Engineer: Which surface does the binder cover? The target is a heavy metal-associated domain-containing protein from Microbacteriaceae, possibly just one domain of it, and the binder is a 124-residue nanobody.

Target: MTTWTGPVNGLTCNGCVTTVTETLIGLDGVDSVDVDLAPGKTSTVTAHGTRELSDAEVGASLSAVGAFSIAH

Starting design: EVQLLESGGGEVQPGGSLRLSCAASGFTIRDYAMSWYRQAPGKQREWVSIILTDGTTRYAESVKGRFTISRDNAKNTLYLQMSSLRAEDTAVYYCARFDYYYGGLRFRLEASYWGQGTLVTVKP

The predicted pose of the binder on its target:
């Protein structure tokens, strides 16, 4: 079940994908993470699991590990 | 062949401690994000802790300050040190290995290999 999906800025390489995916997998209720990488653009990130996540929780978690932000 | 074998579970009184082990074979544990999950009877499986490939550790809020995840790369073994155990910690504990799946510019991270589990019972 999808618990969150949204556009994310800052994913410029495969290392960034690893960081983002491992950060979100560490959130409670997240079982998998998908990334549709768009280099130099916003990438679509989708978390799956059993708990709904908020933009605030996701945004805070991503900003804590790098120059990542939810796009608008 | 990839195998994960958990051990170290048992009965303990509230406030007690246990160390769980997850012996890995068929792969090098250092190269993968590894995690512990638990499942209490009648409940959904719950994430407990993760250790990332770079050594960064993270914990579920319910276990922060009480549980410590670690690995011994020489023994190819993942550990979960549990202390200050409570009745709500009673569950079957599983270790899991996360794999990346790639399709062009599409990436997926998920737990693909699981152990058989080890039971931890905290008696009231």
């Amino acid at each position: 079940m999808t618990t969150w999906t949204g556009p994310v800025n800052g994913l410029t390489c495969n290392g960034c994908v690893t960081t983002v995916t491992e950060t979100l997998i560490g959130l409670d209720g997240v079982d998998s993470v998908d990334v549709d990488l768009a280099p130099g653009k916003t990438s679509t990130v989708t978390a799956h699991g059993t708990r709904e996540l908020s933009d605030a929780e996701v945004g805070a978690s991503l900003s804590a590990v790098g120059a990542f932000s939810i796009a608008h | 062949e990839v195998q994960l074998l958990e051990s170290g579970g048992g009965e303990v009184q509230p406030g007690g401690s246990l160390r769980l082990s997850c012996a890995a074979s068929g792969f090098t544990i250092r190269d993968y994000a590894m995690s512990w999950y638990r499942q209490a009877p009648g409940k959904q499986r719950e994430w407990v802790s993760i250790i990332l490939t770079d050594g960064t550790t993270r914990y579920a809020e319910s276990v922060k300050g009480r549980f410590t995840i670690s690995r011994d790369n020489a023994k190819n073994t993942l550990y979960l040190q549990m202390s200050s155990l409570r009745a709500e910690d009673t569950a079957v504990y599983y270790c899991a290995r996360f794999d990346y799946y790639y399709g062009g510019l599409r990436f997926r991270l998920e737990a693909s290999y699981w152990g058989q589990g080890t039971l931890v019972t905290v008696k009231p």

Analyst: It covers a helix, a neighbouring strand and their adjoining loops. The binder's CDR3 pairs with the backbone of target V33, V35 and L37, and lays side chains against the helix around T21, E22 and I25. Numbering is sequential along each chain and follows no antibody scheme. Every structure here is predicted, and every outcome is computed from those structures rather than measured.

Engineer: The first trial is L105Y. Is that a downgrade or an upgrade from the start?

Analyst: Essentially a lateral move, as predicted, so the start remains the current lead. This CDR3 leucine rests against target L37 and shares a backbone hydrogen bond with it. Tyrosine keeps both contacts and also reaches target P39, with no evident benefit.

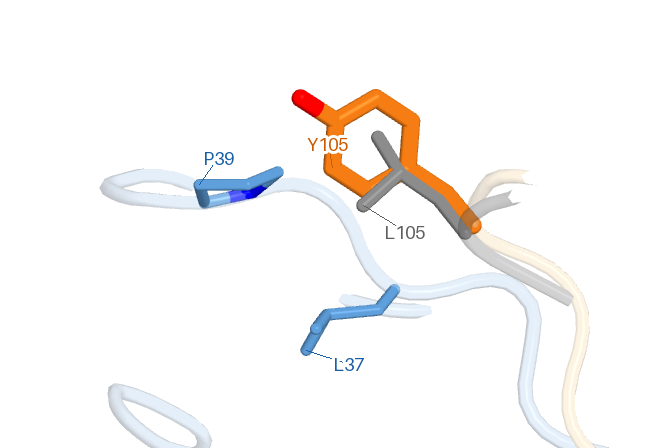
L105Y beside target L37 and P39, with the old side chain gray, the new one orange and target residues blue. The close-ups each come from a single predicted structure, whose polar contacts are dashed; a bond that most other predictions lack is treated as absent in the text.

Engineer: Tell me plainly whether L105D helps or harms binding.

Analyst: Neither, really, in the model. Aspartate still touches target L37 and keeps the backbone bond, which needs no particular side chain. Binder R106 loses its salt bridge to target D36, apparently at little cost. Leucine stays.

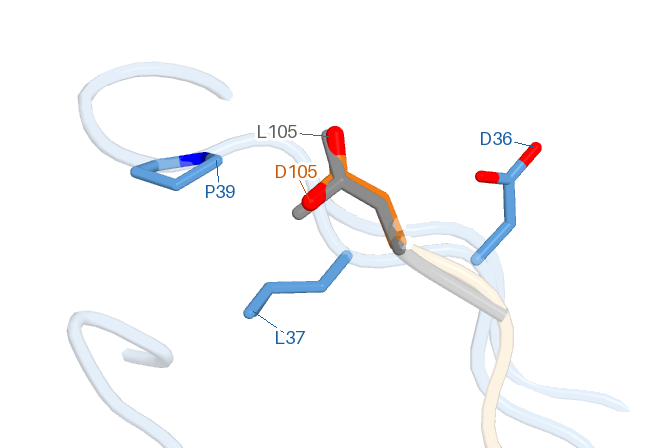
L105D with target D36, L37 and P39.

Engineer: Is Y100F a gain or a loss, in your view?

Analyst: A predicted gain, and it becomes the current lead. The CDR3 tyrosine touches target T18 and T21, hydrogen bonding to T21 and the backbone of T18. Phenylalanine gives up those bonds, keeps the packing and adds target V17. Perhaps the hydroxyl's bonds do not repay the cost of taking it out of water.

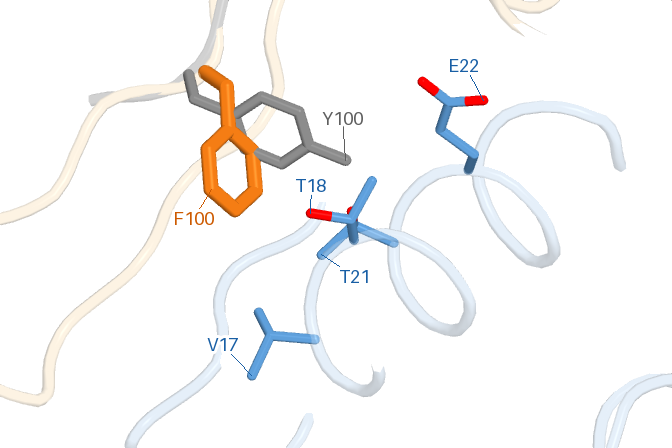
Y100F with target V17, T18, T21 and E22.

Engineer: What verdict would you give T53Y?

Analyst: Unfavourable; predicted binding drops sharply. In CDR2, threonine lies against target E22 and hydrogen bonds to it. Tyrosine keeps the contact but loses the bond, probably because its long ring carries the hydroxyl out of position. Threonine stays.

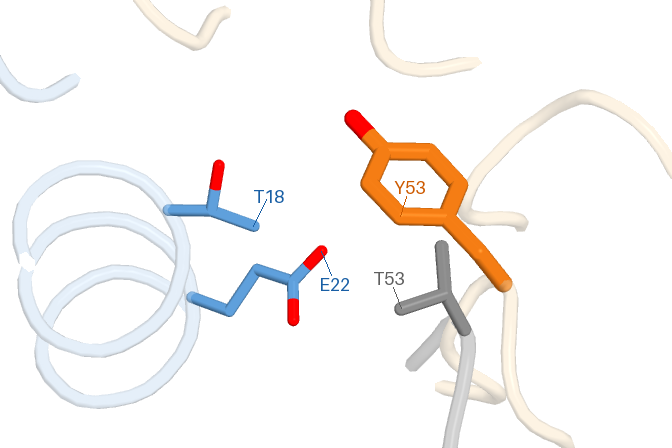
T53Y with target T18 and E22.

Engineer: Is L52R with F98K a step up or down from the current lead?

Analyst: A predicted downgrade, so neither is kept. In CDR2, arginine turns leucine's contact with target E22 into a salt bridge. In CDR3, lysine only grazes target I25, where phenylalanine sits against it. Binder R58 gains a bond to the backbone of target E22, but binder T53 loses its bond to that glutamate and binder W47 leaves target D28. Lost hydrophobic packing may outweigh the new charge pair, though the trial cannot separate the substitutions.

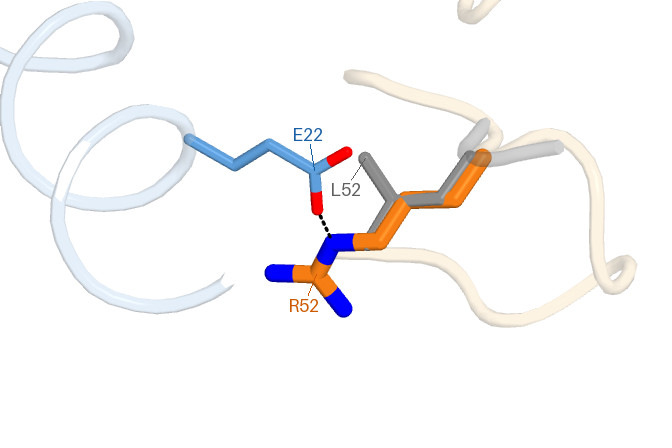
L52R with target E22, the old binder laid onto the new pose.

Engineer: Does L109T help or harm?

Analyst: Neither, by prediction, and leucine stays. This CDR3 side chain spans target T21, E22 and I25. Threonine touches target T21 and V33 instead and keeps the backbone bond to the latter, while binder F100 slips off target T21. The contacts do not explain why losing so much helix packing costs so little.

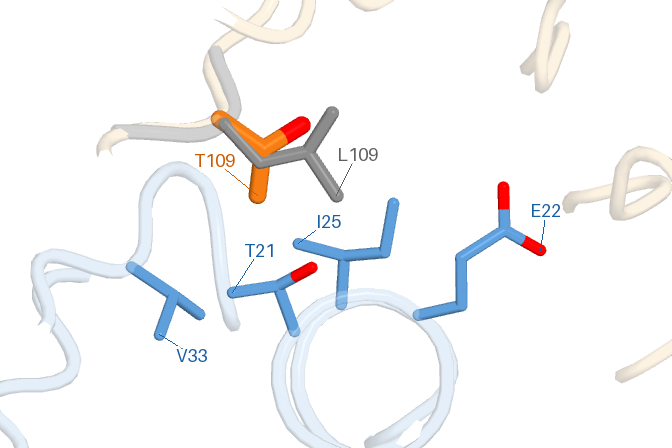
L109T with target T21, E22, I25 and V33.

Engineer: Would you call L52Y with L109Q a gain or a loss?

Analyst: A large predicted loss, and both are dropped. Tyrosine stays on target E22 and adds a bond to its backbone, while binder T53 loses its bond to that residue. Glutamine keeps the strand pairing and target I25, but trades packing on target T21 and E22 for a hydrogen bond to T21. Binder R45 gains a salt bridge with target D31. The new polar contacts seem poor compensation, but neither substitution can be blamed alone.

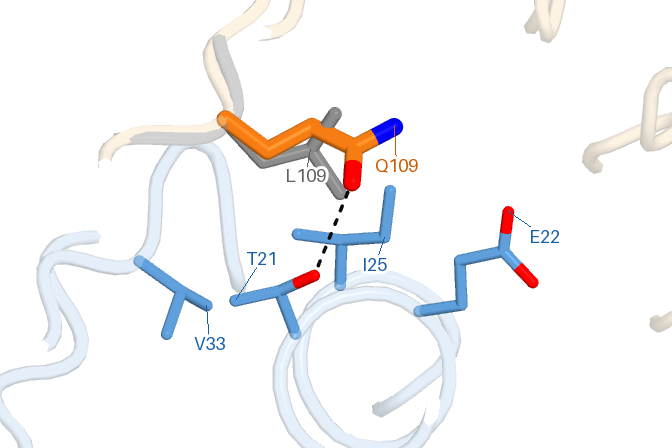
L109Q with target T21, E22, I25 and V33.

Engineer: What is the verdict on A33V in the binder?

Analyst: Favourable; modelled binding goes up, making this the current lead. The CDR1 alanine has no consistent contact with the target, whereas valine reaches target E22. Its extra methyl groups plausibly fill a small gap beside the helix, where even a glutamate offers a hydrocarbon stem to lean on.

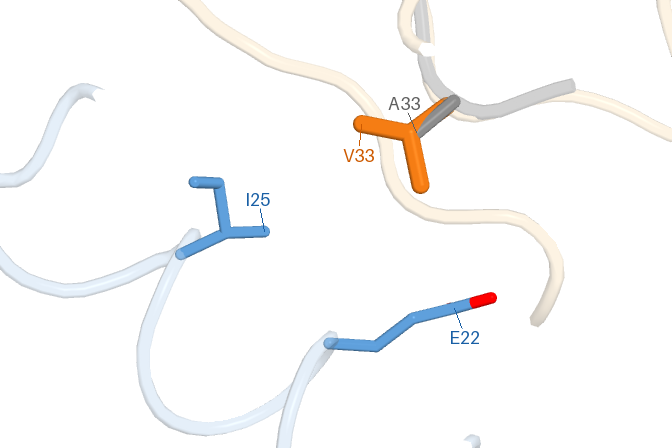
Binder A33V with target E22 and I25.

Engineer: Should L109F count as a downgrade or an upgrade?

Analyst: A steep downgrade in the prediction, so it is set aside. Like leucine, phenylalanine touches target T21, E22 and I25 and keeps the backbone bond. Elsewhere, binder Y37 loses its hydrogen bond to target D31, and binder L105 leaves target P39. The larger ring may shift how the whole binder sits.

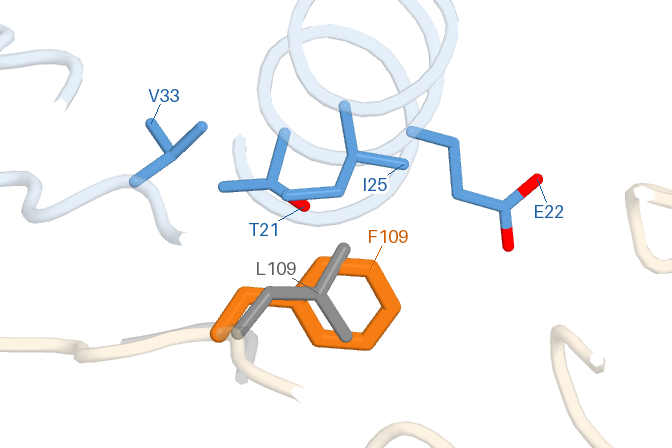
L109F with target T21, E22, I25 and V33.

Engineer: Plainly, does binder V33Y help or harm?

Analyst: It harms predicted binding badly, and valine stays. Tyrosine retains the contact with target E22 and adds a hydrogen bond, but the wider interface rearranges. Binder Y37, W47 and I50 lose contacts with target D31, D28 and I25 respectively. Binder Q44 and R45 gain polar contacts, while binder E46 approaches the like-charged target D28. The space that suits valine is probably too small for a ring.

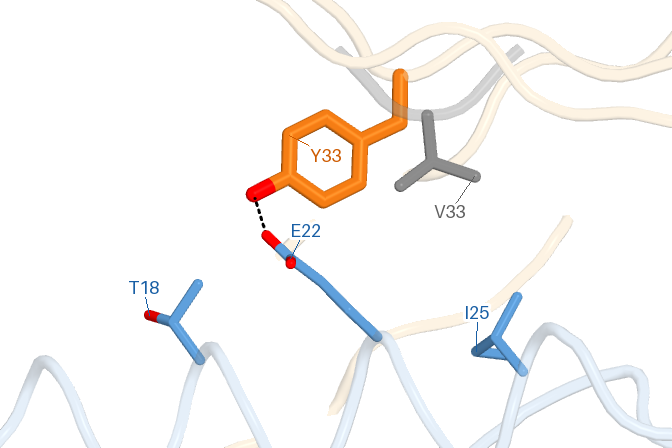
Binder V33Y with target T18, E22 and I25.

Engineer: Is L109V a gain or a loss for binding?

Analyst: A heavy loss, as computed, so leucine remains. Valine holds the backbone bond and target T21 but no longer reaches target E22 or I25. Shorter reach cannot be the whole explanation, because similarly sized threonine is tolerated in an earlier lead. That lead lacks A33V, so context may matter.

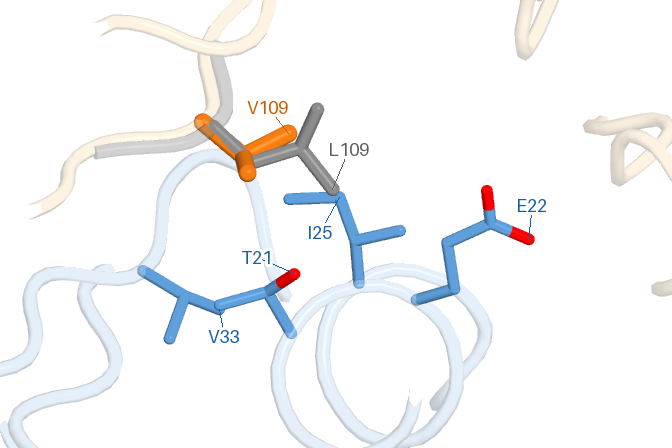
L109V with target T21, E22, I25 and V33.

Engineer: What verdict does L105Y get on the current lead?

Analyst: Neutral; predicted binding is flat, and the lead is unchanged. Here leucine already touches both target L37 and P39. Tyrosine simply reproduces those contacts and the backbone bond.

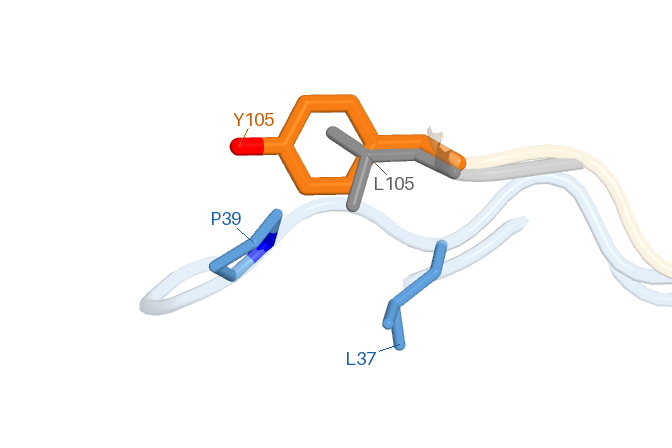
L105Y with target L37 and P39.

Engineer: Does L109A rank above or below the current lead?

Analyst: Far below, a major predicted downgrade, and it is not kept. Alanine preserves the backbone bond and target I25 but gives up target T21 and E22. Binder F100 moves from target V17 toward E22, which binder T53 stops packing against. A lone methyl may leave a hollow that its neighbours fill poorly.

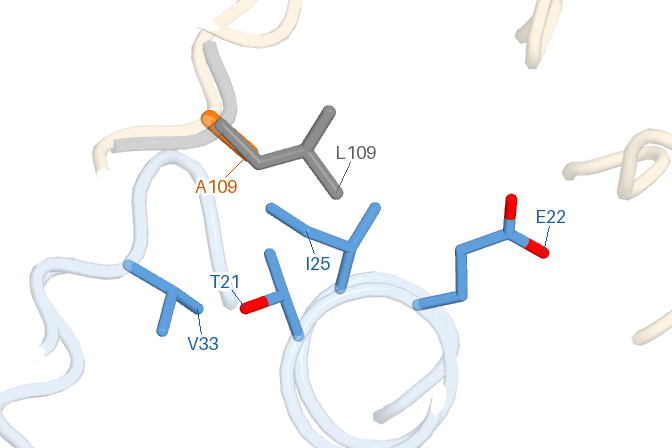
L109A with target T21, E22, I25 and V33.

Engineer: Do F98L and R106Y together help or harm?

Analyst: They do considerable harm in the model, so both are discarded. Leucine still meets target I25. Further along CDR3, tyrosine exchanges arginine's salt bridge with target D36 for packing and a hydrogen bond at target D34. Binder W47 gains target G26 and L27, but binder T53 loses target E22 altogether. That shift along the helix may matter, and either substitution could cause it.

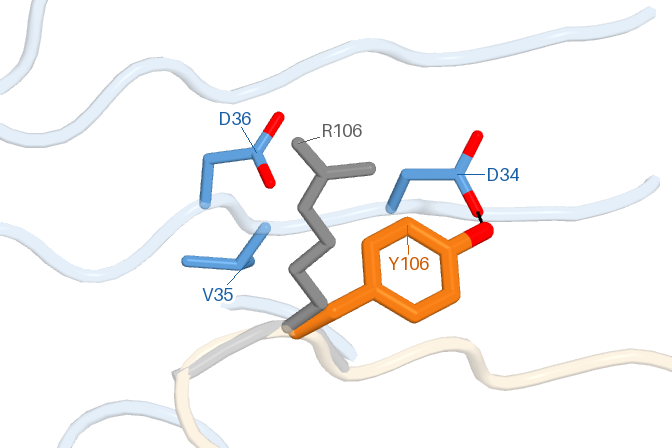
R106Y with target D34, V35 and D36.

Engineer: And L105D with F107L, gain or loss?

Analyst: A predicted loss, leaving the lead as it is. Both backbone bonds survive, but aspartate stops packing against target L37 and P39. The CDR3 phenylalanine spans target N14, V17 and L37, whereas leucine reaches only V17. Binder F100 also loses target V17 and T21. Since L105D alone is neutral in the starting design, F107L is the likelier cause, though it is not tested alone.

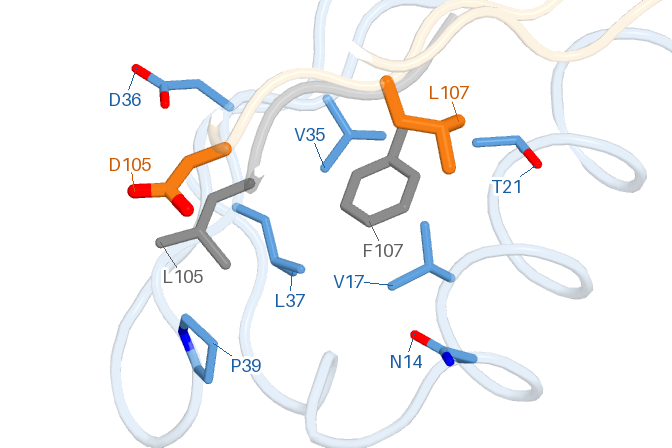
F107L and L105D with target residues including N14, V17, V35, L37 and P39.

Engineer: How would you judge R58N with F100H?

Analyst: Favourable; binding is expected to rise, and both enter the current lead. In CDR2, arginine rests against target G26, while asparagine hydrogen bonds to its backbone. Histidine trades phenylalanine's contacts with target V17 and T21 for T18 and E22, hydrogen bonding to the glutamate. Binder T53 loses packing on target E22, and binder E61 nears the like-charged target D28. Well-placed hydrogen bonds may outweigh those costs, but the credit belongs to the pair.

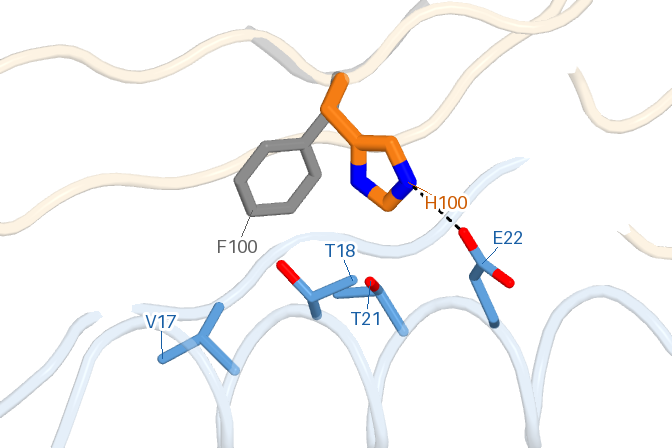
F100H with target V17, T18, T21 and E22.

Engineer: Is L105F an upgrade or a downgrade?

Analyst: Essentially a sideways move in the prediction, so leucine stays. Phenylalanine makes the same backbone bond and touches the same target residues, L37 and P39. Extra bulk seems to add nothing at this loop.

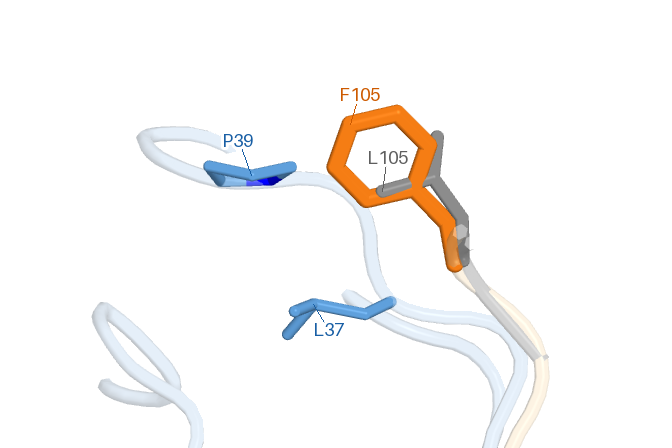
L105F with target L37 and P39.

Engineer: Does L105H with R106N help or harm?

Analyst: Neither, really, as modelled, and the pair is not carried forward. Histidine keeps the backbone bond but swaps leucine's loop packing for a hydrogen bond to target D36. Asparagine loses arginine's salt bridge and only brushes target V35 and D36, while binder R108 loses its bond to target S32. Either the new bond compensates or the lost contacts contribute little.

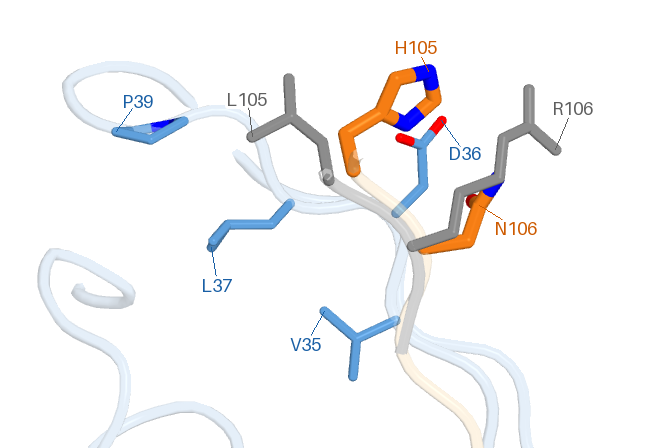
L105H and R106N with target V35, D36, L37 and P39.

Engineer: Which design is best overall?

Analyst: The one carrying A33V, R58N and Y100H relative to the start. It is predicted to bind far better, and its interface is modelled with confidence.

Final design: EVQLLESGGGEVQPGGSLRLSCAASGFTIRDYVMSWYRQAPGKQREWVSIILTDGTTNYAESVKGRFTISRDNAKNTLYLQMSSLRAEDTAVYYCARFDHYYGGLRFRLEASYWGQGTLVTVKP

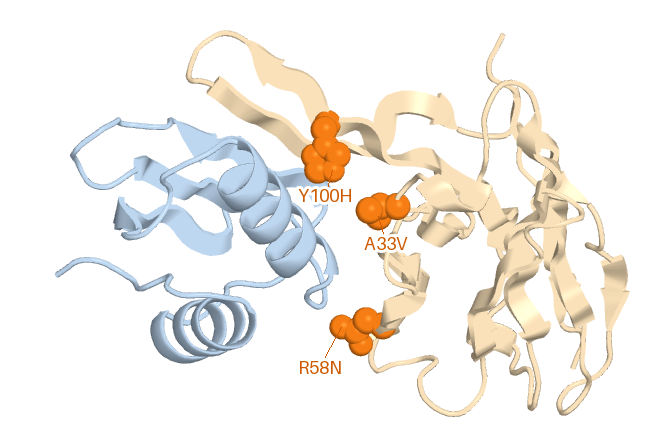
The whole final complex, with the target pale blue, the binder pale orange and side chains that differ from the start as orange spheres.

Engineer: What does this target want from a binder?

Analyst: The predictions favor a CDR3 whose backbone at 105, 107 and 109 pairs with target L37, V35 and V33, with hydrophobic side chains facing the helix. Binder F107 covers target N14 and V17, binder F98 meets target I25, and binder L109 spans target T21, E22 and I25. Nothing tried beats leucine at 109, and only threonine, in an earlier lead, matches it.

Around target E22, they favor compact binder residues: valine at 33 for packing and threonine at 53 for a hydrogen bond. At binder 100, phenylalanine beats tyrosine, and histidine does better still when paired with asparagine at 58, which bonds to the backbone of target G26. Binder 105 accepts varied side chains, and the salt bridge from binder R106 appears dispensable.

The predictions argue against tyrosine at binder 33 or 53, and against phenylalanine, valine or alanine at 109. Replacing binder L52, F98 or F107 also looks risky, though that evidence comes only from paired substitutions. An added hydrogen bond or salt bridge seems a poor bargain when it disturbs the fit along the helix.